Q: The target is a peptidase inhibitor family I36 protein from Streptomyces, with this sequence: MRSAYSWAVAAASIAATALTAAPAAPAESAARSFERCPAGHFCLFDGYDGSGLMASFRQGSPNLAGQSMDNRASSLAHNVPDTVWCVYEGRNYTGDYFRVYPGAAGPLSELDNAISSVRRGECSP

The starting binder is a nanobody, with this sequence: QLQLVESGGGLVQAGGSMRLSCAASGTISRLLVGWHRQAPGKQRELVARILLGFTSYDDSVKGRFTISRDNTKNTVYLQMNSLKVEDTAVYYCAAAFAKDLFGIRPPFDYWGQGTQVTVSS

Predicted starting complex, target first:
């Protein structure tokens, strides 16, 4: 009986192809920018991707000029658990509005530079 | 009354790509717009939606389908990549006046006529 023996020295030498990585992906960069919104806070940003000036809120503001954000917000992040927030085009919770649910983060698009007040809780007309 | 007209459907091989268009007769920039599909013998299902800058997708299409909007043309698109035979359906565009940025599926008020997408093996 012959013993089966093999001298298979497979030097799996691996040319690690050096991939020149492009700059960090936009999605990863955006996640980092929105992450600066503290836990328990709702945040507005003057950049599209959570960049630039940030205003953070625990309860809201009837006039975003007090945070230098009136008609300047271009994105938001909602890092308050279990609580609806409302964004309004008018000051003092007036004008058109949208509900924002926990975990939302992203650009405001057609509301870019249009938000004048925000508050925690149910939106009322 | 808002009217929605879908176009861009047709026959495509599995693994291929296709872009659907939903042309609206009026401004859609603040509307919830959704793409739905109905395969033979199945219920109509939402596959993608957009409201402002916020999008969401059914798990079966994540990473393959992208919804987008061009407000200057009052048009919403569905880019479909890596198509599978299971994607064969009539695709419908629908719109609603929704006030919720995410996590809500209100009834859609306006519907297009649909466009057939057929994916062959």
């Amino acid at each position: 009986m012959r013993s089966a023996y093999s001298w298979a020295v497979a030097a799996a030498s691996i040319a690690a192809t050096a991939l020149t990585a492009a700059p960090a992906a936009p999605a990863e960069s955006a996640a980092r920018s929105f992450e600066r919104c503290p836990a328990g806070h709702f945040c507005l940003f003057d950049g599209y991707d959570g960049s630039g000036l940030m205003a953070s809120f625990r309860q809201g503001s009837p006039n975003l000029a007090g945070q230098s954000m009136d008609n300047r917000a271009s994105s938001l992040a909602h890092n308050v658990p279990d609580t609806v927030w409302c964004v309004y085009e008018g000051r003092n919770y007036t004008g058109d509005y949208f509900r924002v649910y926990p975990g939302a983060a992203g650009p405001l698009s057609e509301l870019d530079n249009a938000i004048s007040s925000v508050r925690r809780g149910e939106c009322s007309p | 009354q808002l009217q929605l007209v879908e176009s861009g459907g047709g026959l495509v091989q599995a693994g291929g790509s296709m872009r659907l268009s939903c042309a609206a007769s009026g401004t859609i920039s603040r509307l919830l717009v959704g793409w739905h599909r109905q395969a033979p013998g199945k219920q109509r299902e939402l596959v993608a939606r957009i409201l402002l800058g916020f999008t969401s997708y059914d798990d079966s299409v994540k990473g393959r389908f992208t919804i987008s909007r061009d407000n200057t043309k009052n048009t919403v698109y569905l880019q479909m990549n890596s198509l599978k035979v299971e994607d064969t359906a009539v695709y419908y565009c629908a719109a609603a006046f929704a006030k919720d940025l995410f996590g809500i599926r209100p009834p859609f008020d306006y519907w297009g006529q649909g466009t057939q997408v057929t994916v062959s093996s």

Where do they meet?

A: The site covers target strand residues L76, Y97 to V100 and A104 to P107, plus loop residues E89, D96, Y101 and L108 to L111. The binder's CDR1 faces the acidic residues, CDR2 covers a largely nonpolar patch, and CDR3 runs along the strand carrying target R99. Numbering is sequential along each chain, with no antibody scheme. Every structure and binding outcome here comes from computation rather than experiment.

Q: Each trial is compared with the reference, the best design so far. The first swap is G103P in CDR3, where the binder's glycine has no stable contact with the target. What happens?

A: It is predicted to be tolerated, with little change, so the start remains the reference. The proline finds no lasting partner either, although binder F54 picks up a contact with target A104.

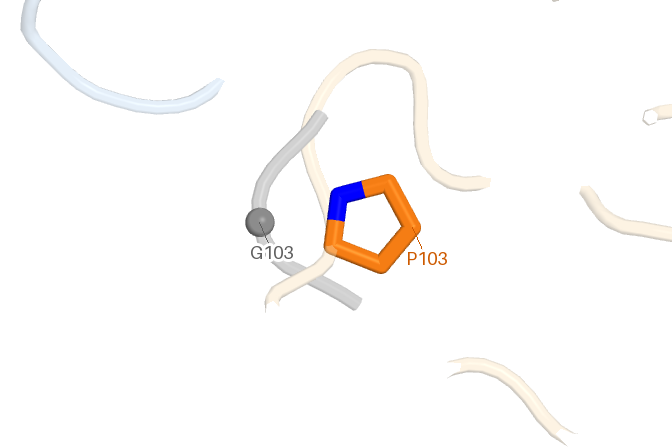
Binder swap G103P, with no target residue near enough to draw; close-ups show the old side chain in gray, the new in orange and target residues in blue. These views use one predicted model apiece and draw its polar contacts as dashes; some don't hold up in repeat predictions, and the text doesn't count them.

Q: Next door, binder I104 rests against target Y101. What about I104P?

A: The prediction is strongly advantageous, and this becomes the reference. Proline keeps the contact with target Y101, while binder R30 gains a hydrogen bond to the backbone of target E110 and binder F54 reaches target A104. Proline restricts the backbone, so it may hold CDR3 in a shape that suits the site.

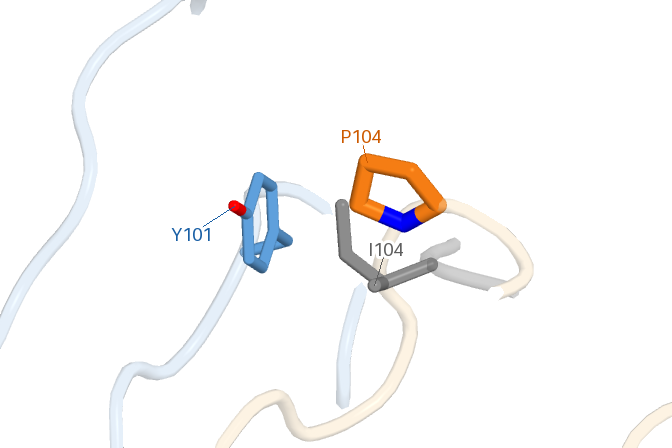
Binder swap I104P beside target Y101.

Q: In this reference, binder G103 just grazes target Y101. How does G103P fare here?

A: Here it is predicted to be damaging, and glycine stays. The proline lies against target Y101 and binder F54 gains target P107. However, binder R30 loses its hydrogen bond to target E110, and binder F102 leaves the target's own G103. Consecutive prolines may restrict how this version of the loop settles.

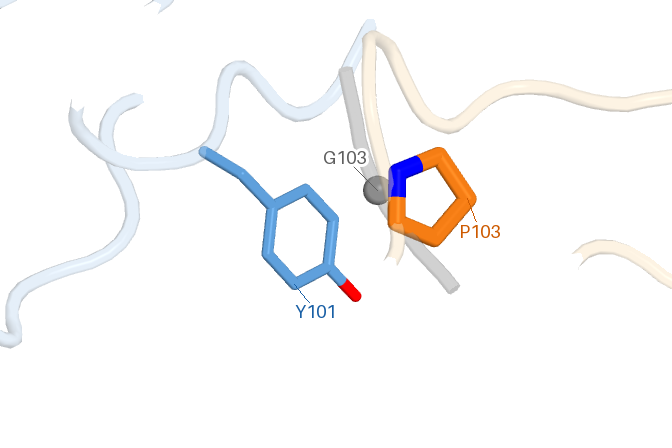
Binder swap G103P beside target Y101.

Q: In CDR2, L52 sits against target F98 and L111. What does L52V do?

A: The swap is predicted to be damaging. Valine keeps both partners and adds target L108, but two hydrogen bonds disappear: binder G53 to target S109, and binder R30 to the target E110 backbone. The shorter, beta-branched side chain may shift the loop, gaining nonpolar contact at the expense of polar geometry.

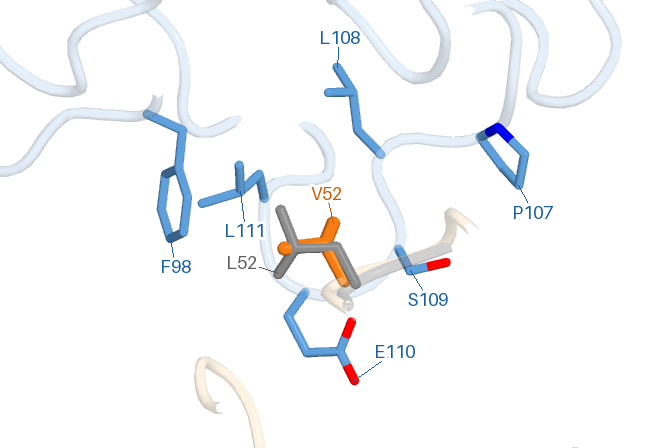
Binder swap L52V with target F98 and P107 to L111.

Q: Binder L51 only brushes target F98. And L51F?

A: A damaging result is predicted, so leucine stays. The new ring does settle against target F98, but binder L101 loses its contact with that residue. The larger side chain may simply displace a useful neighbor.

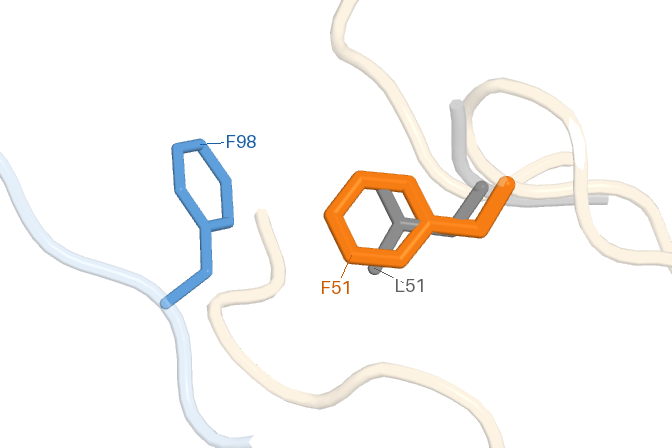
Binder swap L51F beside target F98.

Q: Back in CDR3, P104 leans on target Y101. How does P104E compare?

A: It is predicted to be severely damaging. The variant has no reliable modelled placement, so its contacts cannot be read. Glutamate removes the backbone constraint and puts a charge beside an aromatic ring, and either could contribute.

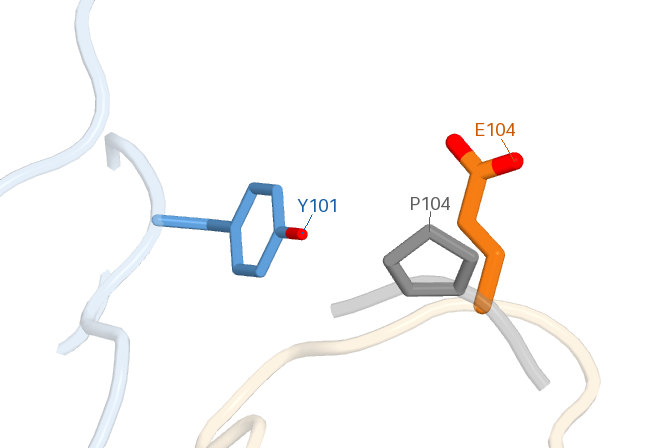
Binder swap P104E beside target Y101.

Q: Binder F54 covers target L76, A104, A105 and G106. What comes of F54T?

A: This is strongly damaging in the prediction, and no trustworthy arrangement of the complex emerges. Small alanine and glycine residues leave the target strand open to a broad, flat ring, and threonine is probably unable to cover that surface.

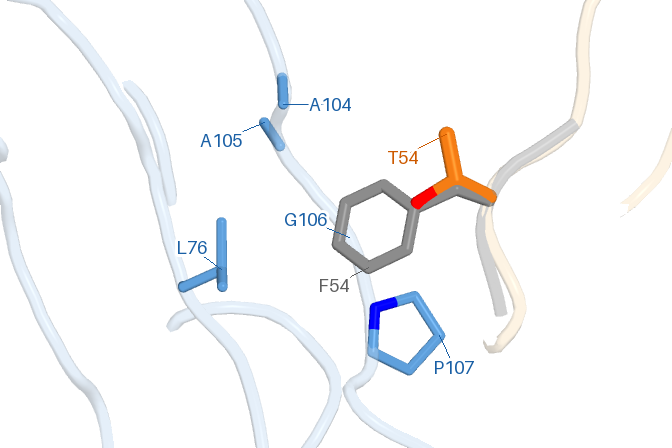
Binder swap F54T, laid onto the reference's pose, with target L76 and A104 to P107.

Q: Binder D100 touches target R99 and Y101, forming a salt bridge with the arginine. What about D100Y?

A: It is predicted to be damaging. Tyrosine still lies against target R99, but the salt bridge and the contact with target Y101 go. Binder L101 also loses a backbone hydrogen bond with target Y101, and binder R30 trades its hydrogen bond to target E110 for contact with target F98. A small acidic side chain seems the better partner for the arginine.

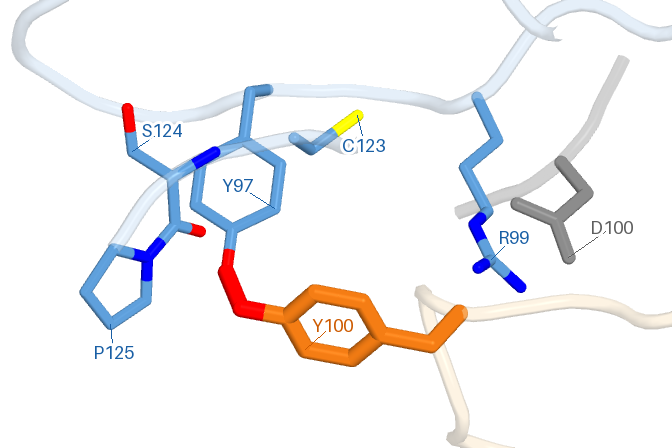
Binder swap D100Y, with the old binder laid onto the new pose, near target Y97, R99 and C123 to P125.

Q: What if binder P104, which contacts target Y101, takes the swap P104Y?

A: The predicted effect is damaging, and proline stays. Tyrosine keeps that contact and binder D100 gains a hydrogen bond to target Y101, but the backbone bond between binder L101 and target Y101 is lost. Isoleucine, tyrosine and proline all reach the same ring, which suggests that proline's advantage lies in loop shape.

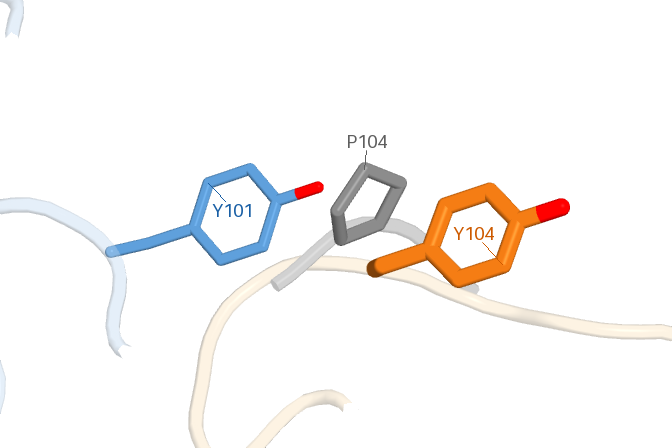
Binder swap P104Y beside target Y101.

Q: Binder F102 lies over target G103 and A104. How does F102L do?

A: It is predicted to be advantageous and joins I104P in the reference. Leucine keeps only target A104, but binder L51 now meets target F98 and binder F54 reaches target P107. Less bulk in this part of CDR3 may let CDR2 sit closer.

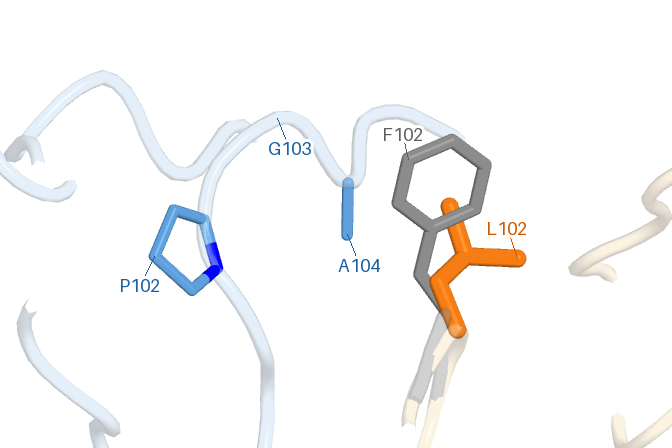
Binder swap F102L with target P102, G103 and A104.

Q: In CDR1, R30 forms salt bridges with target E89 and D96 and a hydrogen bond to the target E110 backbone. What does R30L do?

A: That swap is predicted to be damaging. Leucine touches target E110 but makes none of those polar bonds. The likely cost is leaving two acidic target residues without this positive partner.

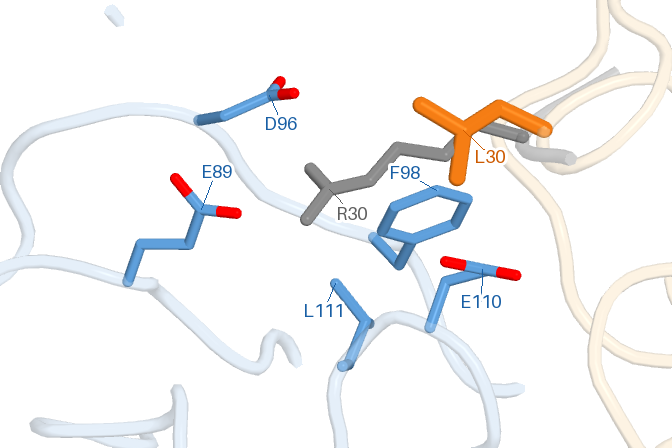
Binder swap R30L with target E89, D96, F98, E110 and L111.

Q: Binder G103, now between L102 and P104, makes only a glancing contact with target Y101. What does G103P do in this setting?

A: This time it is predicted to be advantageous, and it is carried forward. Proline rests against target Y101, with no contacts lost elsewhere. This reference differs only by F102L from the one where G103P is damaging, so the swap's value depends on its neighbor. Perhaps a stiffened loop accommodates leucine more easily than phenylalanine.

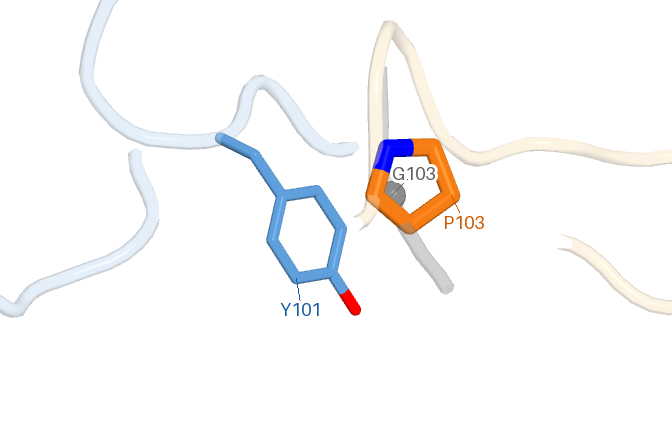
Binder swap G103P beside target Y101.

Q: The backbone of binder G53 forms hydrogen bonds with the backbone of target P107 and with target S109. What about G53V?

A: The prediction is severely damaging, with no dependable pose to inspect. Glycine permits a close approach and backbone angles that valine disfavors, so valine may crowd the target or distort the CDR2 turn.

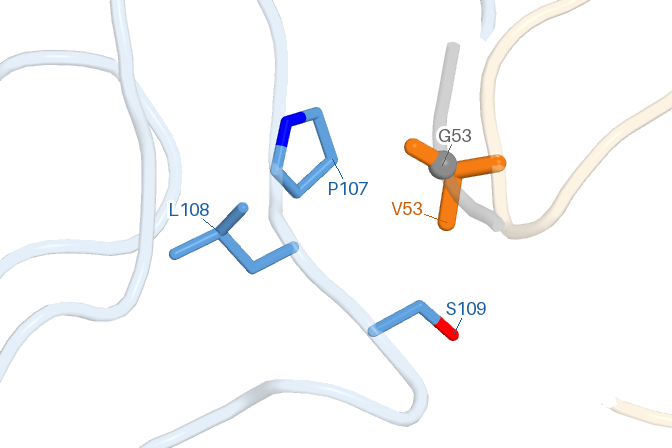
Binder swap G53V with target P107, L108 and S109.

Q: Binder R30 now pairs with target E89 and D96, lies against target F98 and E110, and bonds to the latter's backbone. How does R30K compare?

A: Lysine is predicted to be tolerated, with no clear gain, so the reference keeps arginine. Both salt bridges and both packing contacts persist, and there is still a hydrogen bond to target E110, now from the binder's backbone. Set beside R30L, this suggests that positive charge is the main requirement.

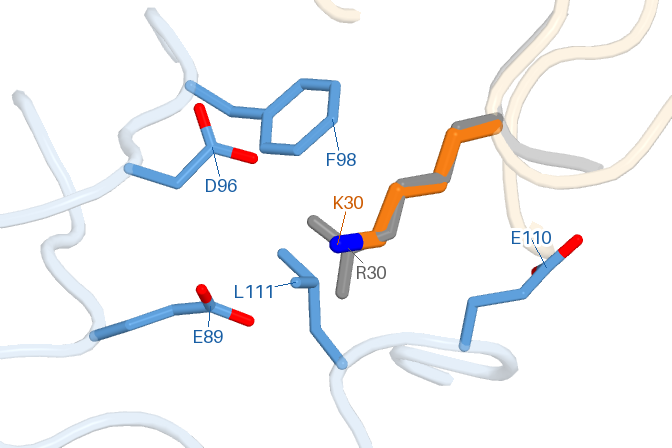
Binder swap R30K with target E89, D96, F98, E110 and L111.

Q: Binder A98, in CDR3, is only just within reach of target F98. What happens with A98S?

A: An advantageous effect is predicted, and serine enters the reference. It hardly touches target F98 either, so the contacts do not explain the gain.

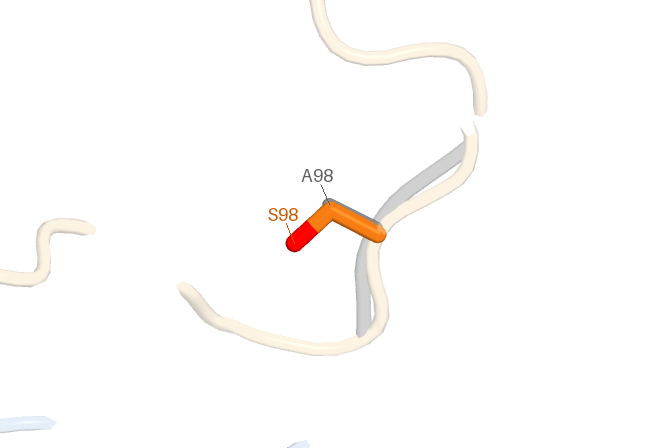
Binder swap A98S, with no target residue near enough to draw.

Q: Binder F54 now spans target L76 and A104 through L108. What does F54H do?

A: It is predicted to be strongly damaging, and the binder cannot be placed with confidence. Histidine keeps a flat ring but is smaller and more polar. Together with F54T, this points to a need for a large hydrophobic side chain.

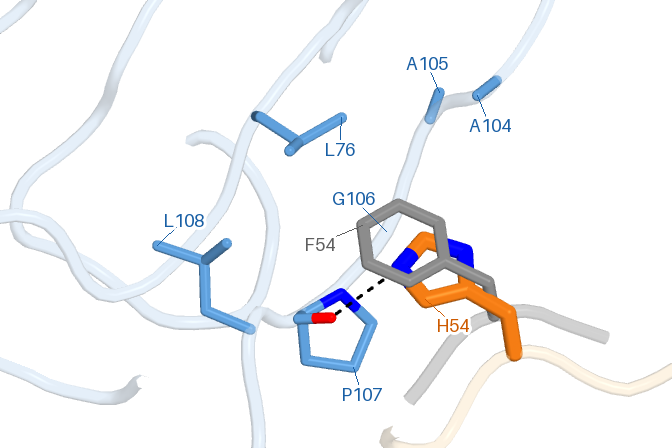
Binder swap F54H with target L76 and A104 to L108.

Q: Binder L102 sits against target A104. And L102V?

A: Valine is predicted to be severely damaging. It still touches target A104, but over in CDR1, S29 loses a hydrogen bond to target E110 and R30 stops packing against that residue. Branching close to the backbone, just ahead of two prolines, may tilt the binder, though the contacts only partly explain so large a drop.

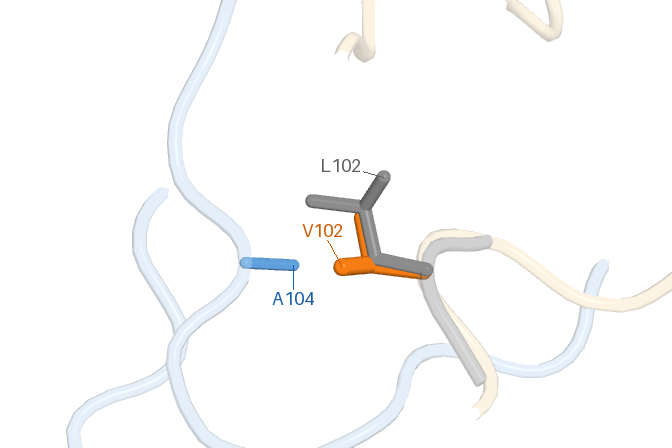
Binder swap L102V beside target A104.

Q: Which design ranks best overall?

A: The one carrying A98S/F102L/G103P/I104P. It is predicted to be far better than the start, and its interface is modelled with confidence. Its sequence is: QLQLVESGGGLVQAGGSMRLSCAASGTISRLLVGWHRQAPGKQRELVARILLGFTSYDDSVKGRFTISRDNTKNTVYLQMNSLKVEDTAVYYCAAAFSKDLLPPRPPFDYWGQGTQVTVSS

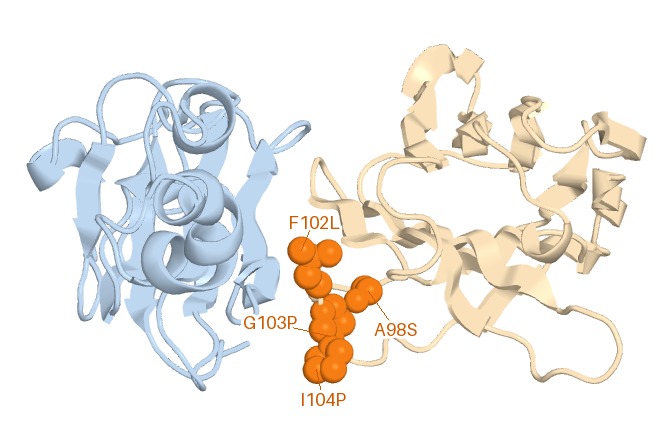
The whole final complex, with the target in pale blue, the binder in pale orange and side chains that differ from the start as orange spheres.

Q: What does this target want from a binder?

A: In CDR1, the predictions favor arginine or lysine at position 30, facing target E89 and D96. Nearby, target E110 takes polar contacts from binder S29 and framework residues R69 and N71, none of which is varied here.

In CDR2, they favor leucines at 51 and 52 against target F98, glycine at 53 for backbone hydrogen bonds, and phenylalanine at 54 across target L76 and A104 to L108.

In CDR3, the unvaried K99 and L101 pair with the target's backbone. Around them, the predictions favor aspartate at 100 opposite target R99, leucine at 102, and prolines at 103 and 104 against target Y101, with proline at 103 helping only once that leucine is present. Serine at 98 is favored for no evident reason.

They argue most strongly against valine at binder position 53 or 102, smaller polar residues at 54, and glutamate at 104. They also disfavor the uncharged replacements at 30 and 100, aromatic rings at 51 and 104, and valine at 52. An added contact can cost others across the interface, so each swap needs judging in the design that will carry it.